User: A patch of exposed aromatic and aliphatic side chains, with charged residues nearby, poses a chemical problem: how do you cover the greasy surface without stranding polar groups away from water? My target with such a patch is dimethyladenosine transferase from Actinomycetes.

Target sequence: MPSAPRPLRISRDIIVAAPPSAVFSVLANPHRHTDFDGSGTVRNTVWGPDRLGMDDTFKTAMKLFGVHYKIVNTVVEFEADRRIAWCHPGKHRWRYELEEVDGGTRVTETCDFSTSPVRGLLMRTPWPRWNAEGIEKTLPRLKALVENGS

Starting minibinder: QEFEILLKLFSKDPEMRELYEKAYETIRRRLKEDDDDDVDEEEISFAALYAAGIIYLSKKISKD

The two are predicted to dock like this:
């Protein structure tokens, strides 16, 4: 039997003391993304709707390794108050999953490389580690933003 | 497949080479400042090529 491919996903989670709808409304508003981004690469939102839905696009101004550019993201997974994911031309996905738990919402952020056509190359670089570090910074900021911004 | 596309762009377009060189130097400098000796020159090159490709394609797709 052929062996299953190794999953190319990096995930971390945090508990946010708020209902899933409160967390989701921040995630689904691209104009709020700069308020919790932990990667240090997101400068600001160029344009996008105030609330994302499936197949919606939004444009973000970025700074990566000293180079400024703008990138269009597309929502590719969407379930209101439960899950949202988007991707850019690199095609790996940034996914947020929300689970109602005692004390609020478990928020899981995943960088999913399995959808990238260059996933094998990426796994040979420090990108997975850098993305994990970004997630580890993003989640506490998202928690603070949602818990303080009621 | 996308790797071959990135290499083709690198060989044909001076803008792609310029982006690669800037990304490579920035990554190398940052890893030295972070004292991250687990990353070798080949890994830096692959990371820089990917970064350059994303920036290049984003600029060609975006018309703002």

Model: Every structure and binding outcome here is computed, and none is measured. Each variant is built on the running best and compared with it. In any contact, the binder's residue is named first and the target's second.

User: Binder Ala47 rests on target Thr125 and Trp130, Ile61 on Pro89, and Ser62 grazes Lys59 and Lys70. Are A47G, I61A and S62A, all in helix 3, likely to hurt the interaction?

Model: No, they are predicted to help, and they carry forward. The Gly47 backbone hydrogen-bonds to Trp127, Ala61 has no lasting contact, and Ala62 still grazes the lysines. Binder Arg30 gains Trp130 and a salt bridge to Glu133, while Asp36 loses its bridge to Arg129. Removing a methyl at 47 may let the helix settle closer, though no edit is isolated.

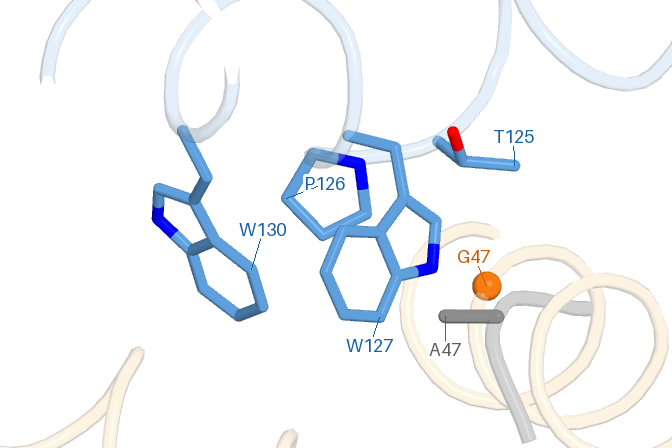
A47G beside target Thr125, Trp127 and Trp130, with the old side chain gray, the new one orange and target residues blue. Here and below, any dashes link polar atoms that lie close in one sampled model; the text goes by what most predictions agree on, which may be fewer bonds.

User: Binder Lys22 lies against Val67, Leu31 against Trp130, and Ala62 brushes Lys59 and Lys70. Choose one label for K22H, L31I and A62L: beneficial, detrimental or neutral.

Model: Detrimental, by prediction. His22 hydrogen-bonds to the Phe65 backbone and Leu62 meets both lysines, but Ile31 hardly reaches Trp130, and binder Glu43 loses Thr125, Pro126 and its salt bridge to Arg129. Those losses plausibly outweigh the gains.

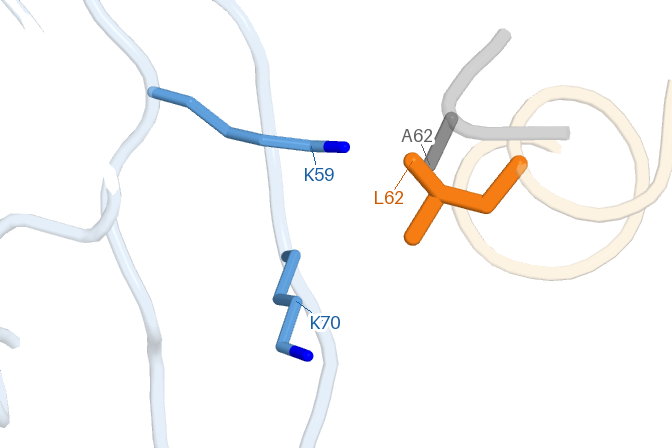
A62L beside target Lys59 and Lys70.

User: In helix 2, Lys22 touches Val67 and Ala23 touches Phe65. Real talk, are K22Y and A23L bad news for binding?

Model: No, the predicted news is neutral, so the running best stands. Tyr22 keeps Val67 and hydrogen-bonds to the Phe65 backbone. Leu23 contacts Phe65, but binder Ala51 and Ile55 lose that ring, suggesting that packing is merely traded.

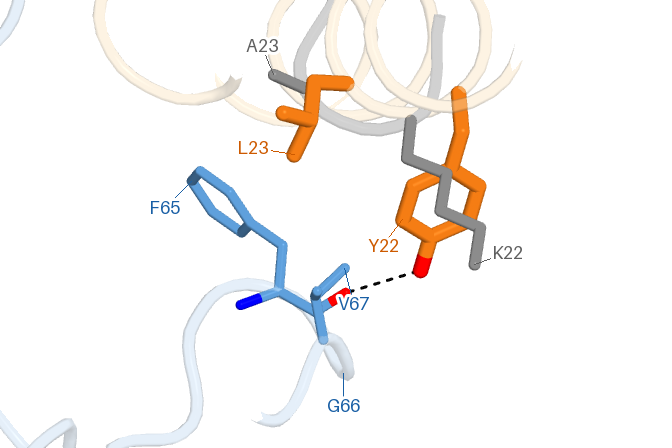
K22Y and A23L beside target Phe65 and Val67.

User: Binder Ala23 meets Phe65, and Ile27 meets Trp130. Tyr50, in helix 3, hydrogen-bonds to His92 and nestles among Val118, Leu122 and Trp127. Is the variant with A23I, I27T and Y50H predicted to improve on the running best?

Model: No, it is a large predicted step backward, with no reliable bound arrangement. Threonine and histidine are smaller and more polar than the residues they replace, so they may cover this surface poorly, while Ile23 could crowd it.

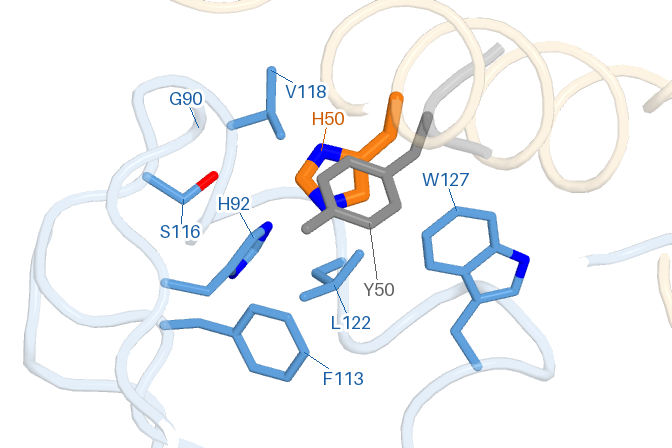
Y50H among target His92, Val118, Leu122 and Trp127.

User: Binder Arg30 lies on Trp130 and pairs with Glu133. Ile55 contacts Leu64, Phe65 and Tyr69, and Ser58 contacts Tyr69 and Ile71. Tell me whether R30F, I55T and S58D affect binding.

Model: They seem to: predicted binding weakens sharply, and the binder cannot be placed with confidence. One possible cause is that threonine and a charged aspartate face largely nonpolar side chains, which offer little in return for the water they displace.

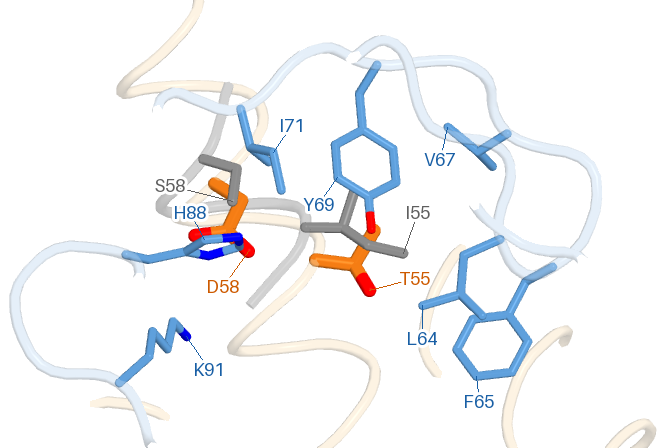
S58D and I55T near target Leu64, Phe65, Tyr69 and Ile71.

User: Binder Arg30 and Leu31 both lean on Trp130, and Arg30 bridges to Glu133. True or false: R30M with L31I would boost affinity.

Model: False; predicted affinity falls steeply, and no trustworthy pose remains to explain why. Isoleucine branches nearer the backbone than leucine and may fit poorly here, but L31I never appears alone.

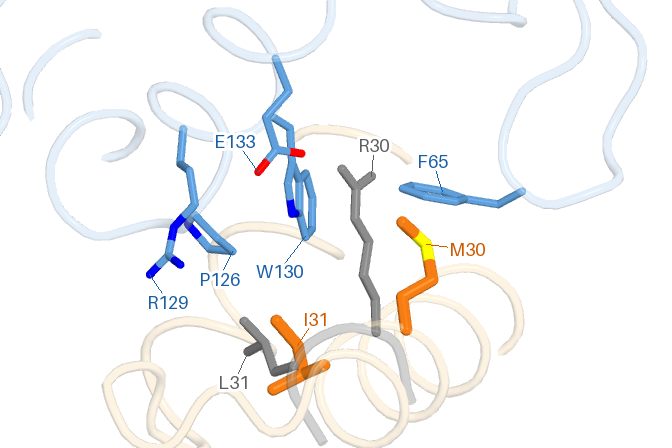
R30M and L31I near target Pro126, Trp130 and Glu133.

User: Binder Leu6, in helix 1, touches Val118, and Lys22 touches Val67. Tyr50 engages His92, Val118, Leu122 and Trp127. Are L6F, K22R and Y50L likely to hurt?

Model: Yes, they are predicted to hurt. Phe6 adds Leu121 and Arg22 adds Phe65. Leu50 meets Val118, Leu121 and Leu122 but gives up His92 and Trp127, so perhaps leucine cannot span this site as the tyrosine ring does.

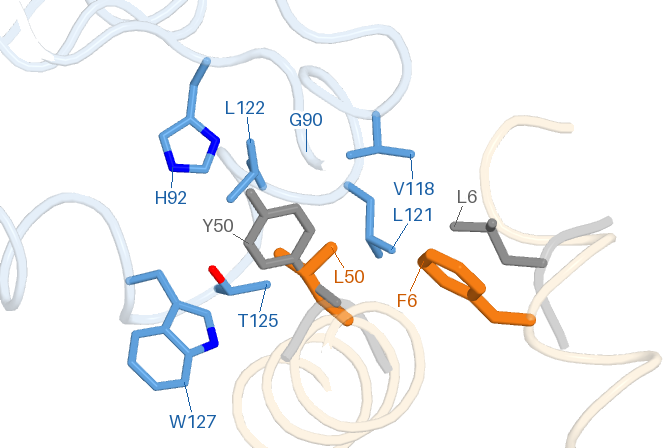
Y50L and L6F near target His92, Val118, Leu121 and Trp127.

User: Binder Phe3 sits on Leu121, Ala23 on Phe65, and Phe46 on Leu121 and Arg124. Choose a label for F3V, A23S and F46A: beneficial, detrimental or neutral.

Model: Beneficial in the prediction, making this the running best. Val3 touches Val118 and Leu121, Ser23 keeps Phe65, and Ala46 keeps Arg124. Binder Ile27 gains Trp127 and Ile55 gains Val67, although the Arg30 salt bridge and the Gly47 and Tyr50 hydrogen bonds disappear. Shedding two bulky rings may let the helices seat better, and those polar links appear dispensable.

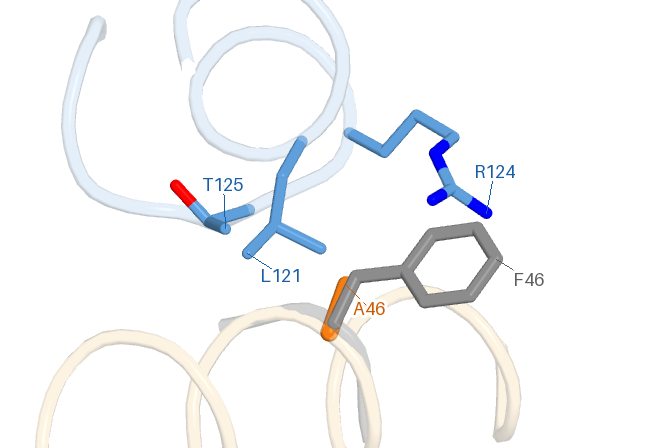
F46A beside target Leu121, Arg124 and Thr125.

User: In helix 2, Thr26 contacts Phe65 and Asp34 skims Trp130. Are T26G and D34Q bad news for binding?

Model: No, good news: predicted binding rises, and both are kept. Gly26 only brushes Phe65, while Gln34 hydrogen-bonds to Trp130. In helix 3, Ile54 gains His88, Ser58 gains Ile71 and Lys59 gains Tyr69. The longer, neutral glutamine may suit the indole better than aspartate does, but its share is unknown.

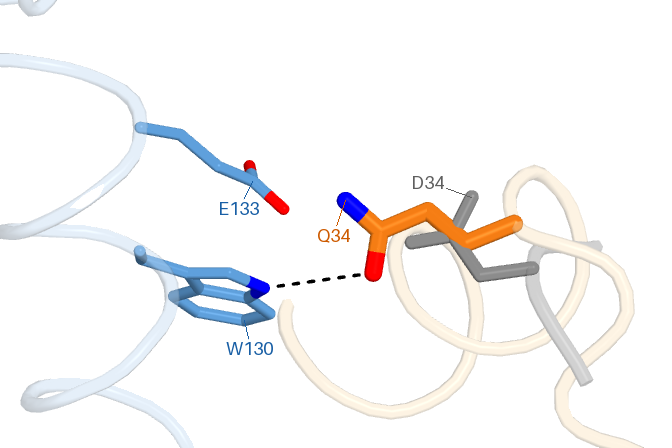
D34Q beside target Trp130 and Glu133.

User: Binder Lys22 rests on Val67, Arg30 on Trp130, and Ala46 on Arg124. Are K22S, R30I and A46Y predicted to improve on the running best?

Model: No, they compute as a step backward. Tyr46 reaches Leu121 and hydrogen-bonds to Arg124, and Ile30 keeps Trp130, but Ser22 scarcely reaches Phe65 or Val67, and binder Leu49 loses Leu121. The new ring may just displace a neighbor, while serine lacks lysine's long carbon chain for packing.

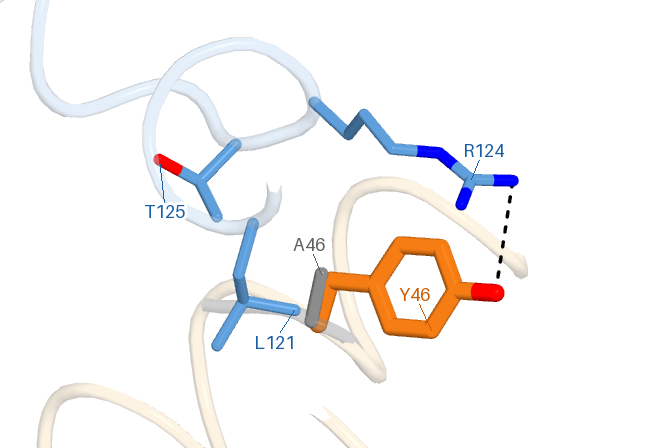
A46Y beside target Leu121, Arg124 and Thr125.

User: In helix 3, Glu42 grazes Arg124 and Lys59 lies along Tyr69. Tell me whether E42I and K59Y affect binding.

Model: They seem to: modelled binding weakens. Tyr59 keeps Tyr69 and hydrogen-bonds to the His68 backbone, but Ile42 finds no stable partner. Binder Ala46, Leu49 and Ile54 lose Arg124, Leu121 and His88 respectively, which suggests that the helix sits less well along its length.

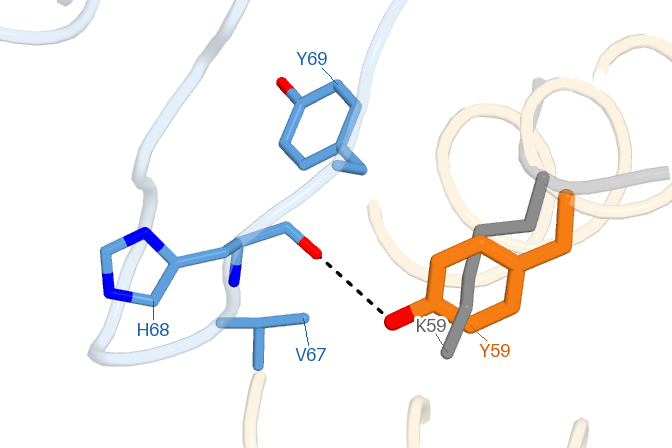
K59Y beside target Val67, His68 and Tyr69.

User: Binder Ile27 contacts Phe65 and Trp130, and Tyr50 contacts Val118, Leu122 and Trp127. True or false: I27K with Y50W would boost affinity.

Model: False; expected affinity drops greatly, and no dependable pose emerges. Lysine would bring a charge between aromatic rings, and tryptophan may be too large for the tyrosine's space. Either could be responsible.

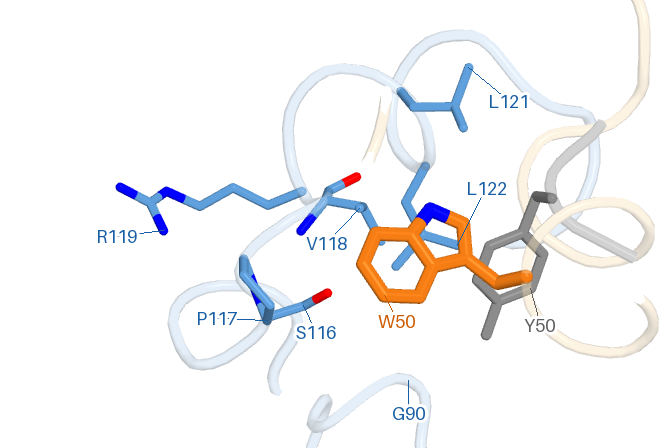
Y50W, with the variant laid onto the earlier design's pose, near target Val118, Leu121 and Leu122.

User: Binder Leu19, in helix 2, touches Val67, Ile27 touches Phe65 and Trp130, and Ala62 touches Lys70. Are L19K, I27V and A62R likely to hurt?

Model: Yes, the predicted interaction suffers. Lys19 and Val27 keep the same partners, but Arg62 comes close to target Lys59, and binder Ser23 loses Phe65. Repulsion between the positive charges is a plausible contributor.

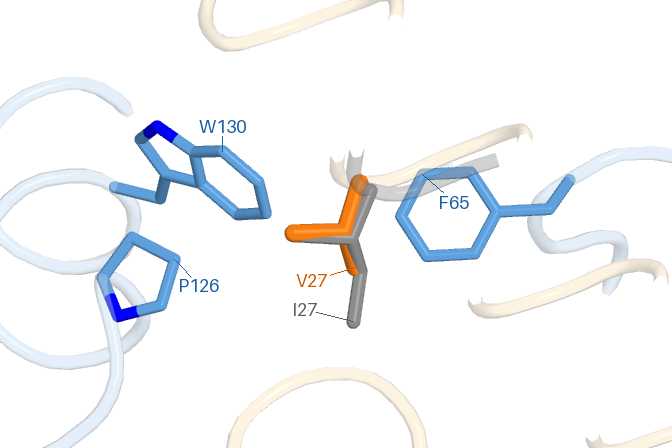
I27V beside target Phe65, Pro126 and Trp130.

User: Binder Leu6 now only skims Leu121, and Asp35, in helix 2, has no consistent contact. Choose a label for L6W and D35Y: beneficial, detrimental or neutral.

Model: Beneficial, as computed, and both join the running best. Trp6 covers Val118 and Leu121, while Tyr35 lies against Arg129 and hydrogen-bonds to Glu133. Binder Glu2 also gains Val118, and Tyr50 gains Thr125. The rings probably help by reaching surface that the shorter side chains leave open.

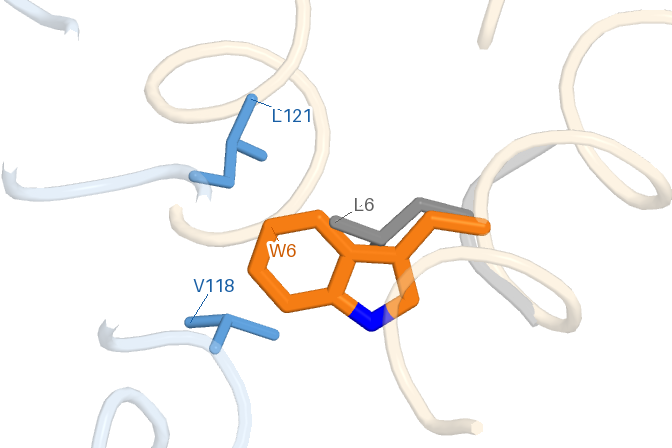
L6W beside target Val118 and Leu121.

User: Binder Glu2 meets Pro117 and Val118, Ile27 meets Phe65, Trp127 and Trp130, and Leu57 meets Pro89. Straight answer, are E2M, I27V and L57M bad news?

Model: No, predicted binding stays about level, and the edits are not kept. Both methionines retain the old partners, and Val27 trades Trp127 for Pro126. Similar surface seems to be covered either way.

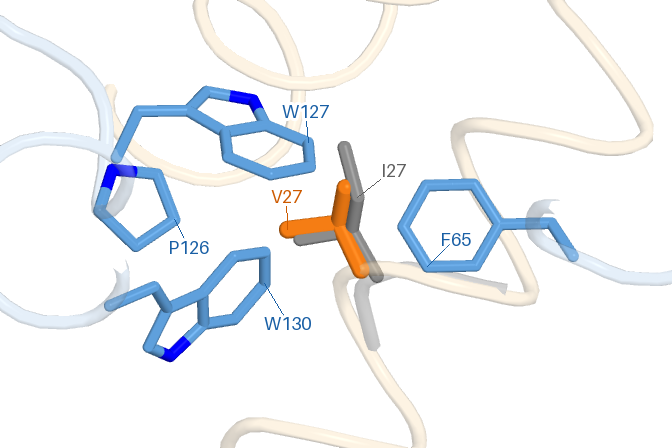
I27V among target Phe65, Pro126, Trp127 and Trp130.

User: Binder Leu19 sits against Val67, Leu49 against Leu121, and Ala51 against Trp127. Are L19M, L49I and A51R predicted to improve on the running best?

Model: No, the prediction is a long step backward. Met19 keeps Val67 and Ile49 nearly loses Leu121. Arg51 contacts Leu64 and Trp127 and hydrogen-bonds to Tyr69, but the binder shifts, parting Val3 from Val118, Ser23 from Phe65 and Ile27 from Trp127. A long, charged side chain in alanine's space probably pries the interface apart.

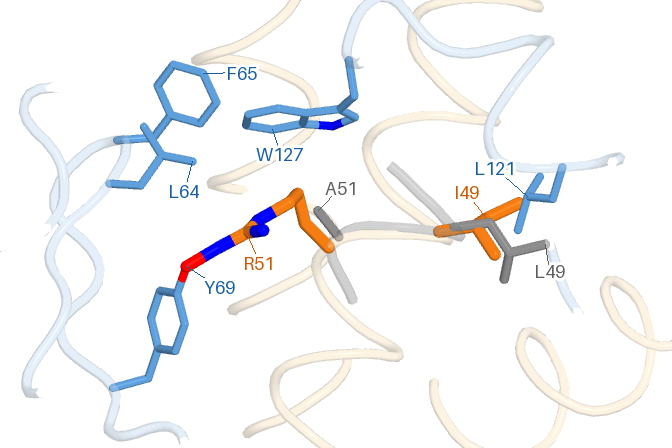
A51R and L49I near target Leu64, Tyr69, Leu121 and Trp127.

User: Which design is best overall?

Model: The one carrying F3V, L6W, A23S, T26G, D34Q, D35Y, F46A, A47G, I61A and S62A. It is predicted to bind far better than the start, with a confidently modelled interface.

Final sequence: QEVEIWLKLFSKDPEMRELYEKSYEGIRRRLKEQYDDDVDEEEISAGALYAAGIIYLSKKAAKD

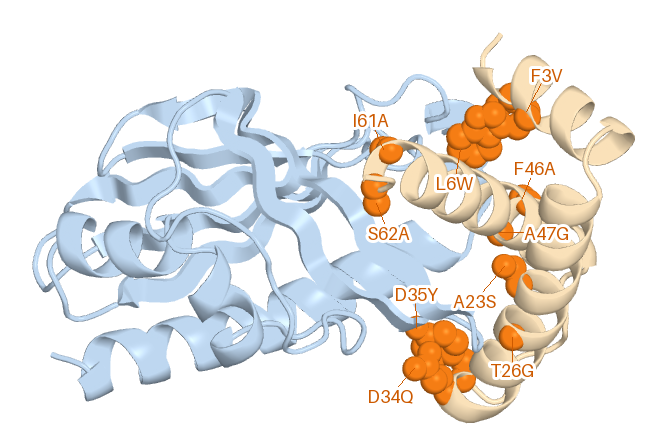
The whole final complex, with the target pale blue, the binder pale orange and side chains that differ from the start as orange spheres.

User: What does this target want from a binder?

Model: The predictions favor close nonpolar packing across three helices, though grouped edits make each position's preference an inference. At the center, they favor binder Tyr50 against Val118, Leu122 and Trp127, and an aliphatic residue like Ile27 against Phe65 and Trp130. Binder Arg30 and Leu31 also cover Trp130, and nonpolar Ile55 covers Val67 and Tyr69.

They favor small side chains at binder positions 46, 47 and 51, and longer reach at the edges: Trp6 onto Val118 and Leu121, Gln34 to Trp130, and Tyr35 to Arg129 and Glu133.

They argue against replacing Tyr50, putting polar residues at binder positions 27 or 55, adding charge at 51 or 58, and placing a positive charge at 62, near target Lys59. They also disfavor gaining a hydrogen bond at the cost of packing elsewhere.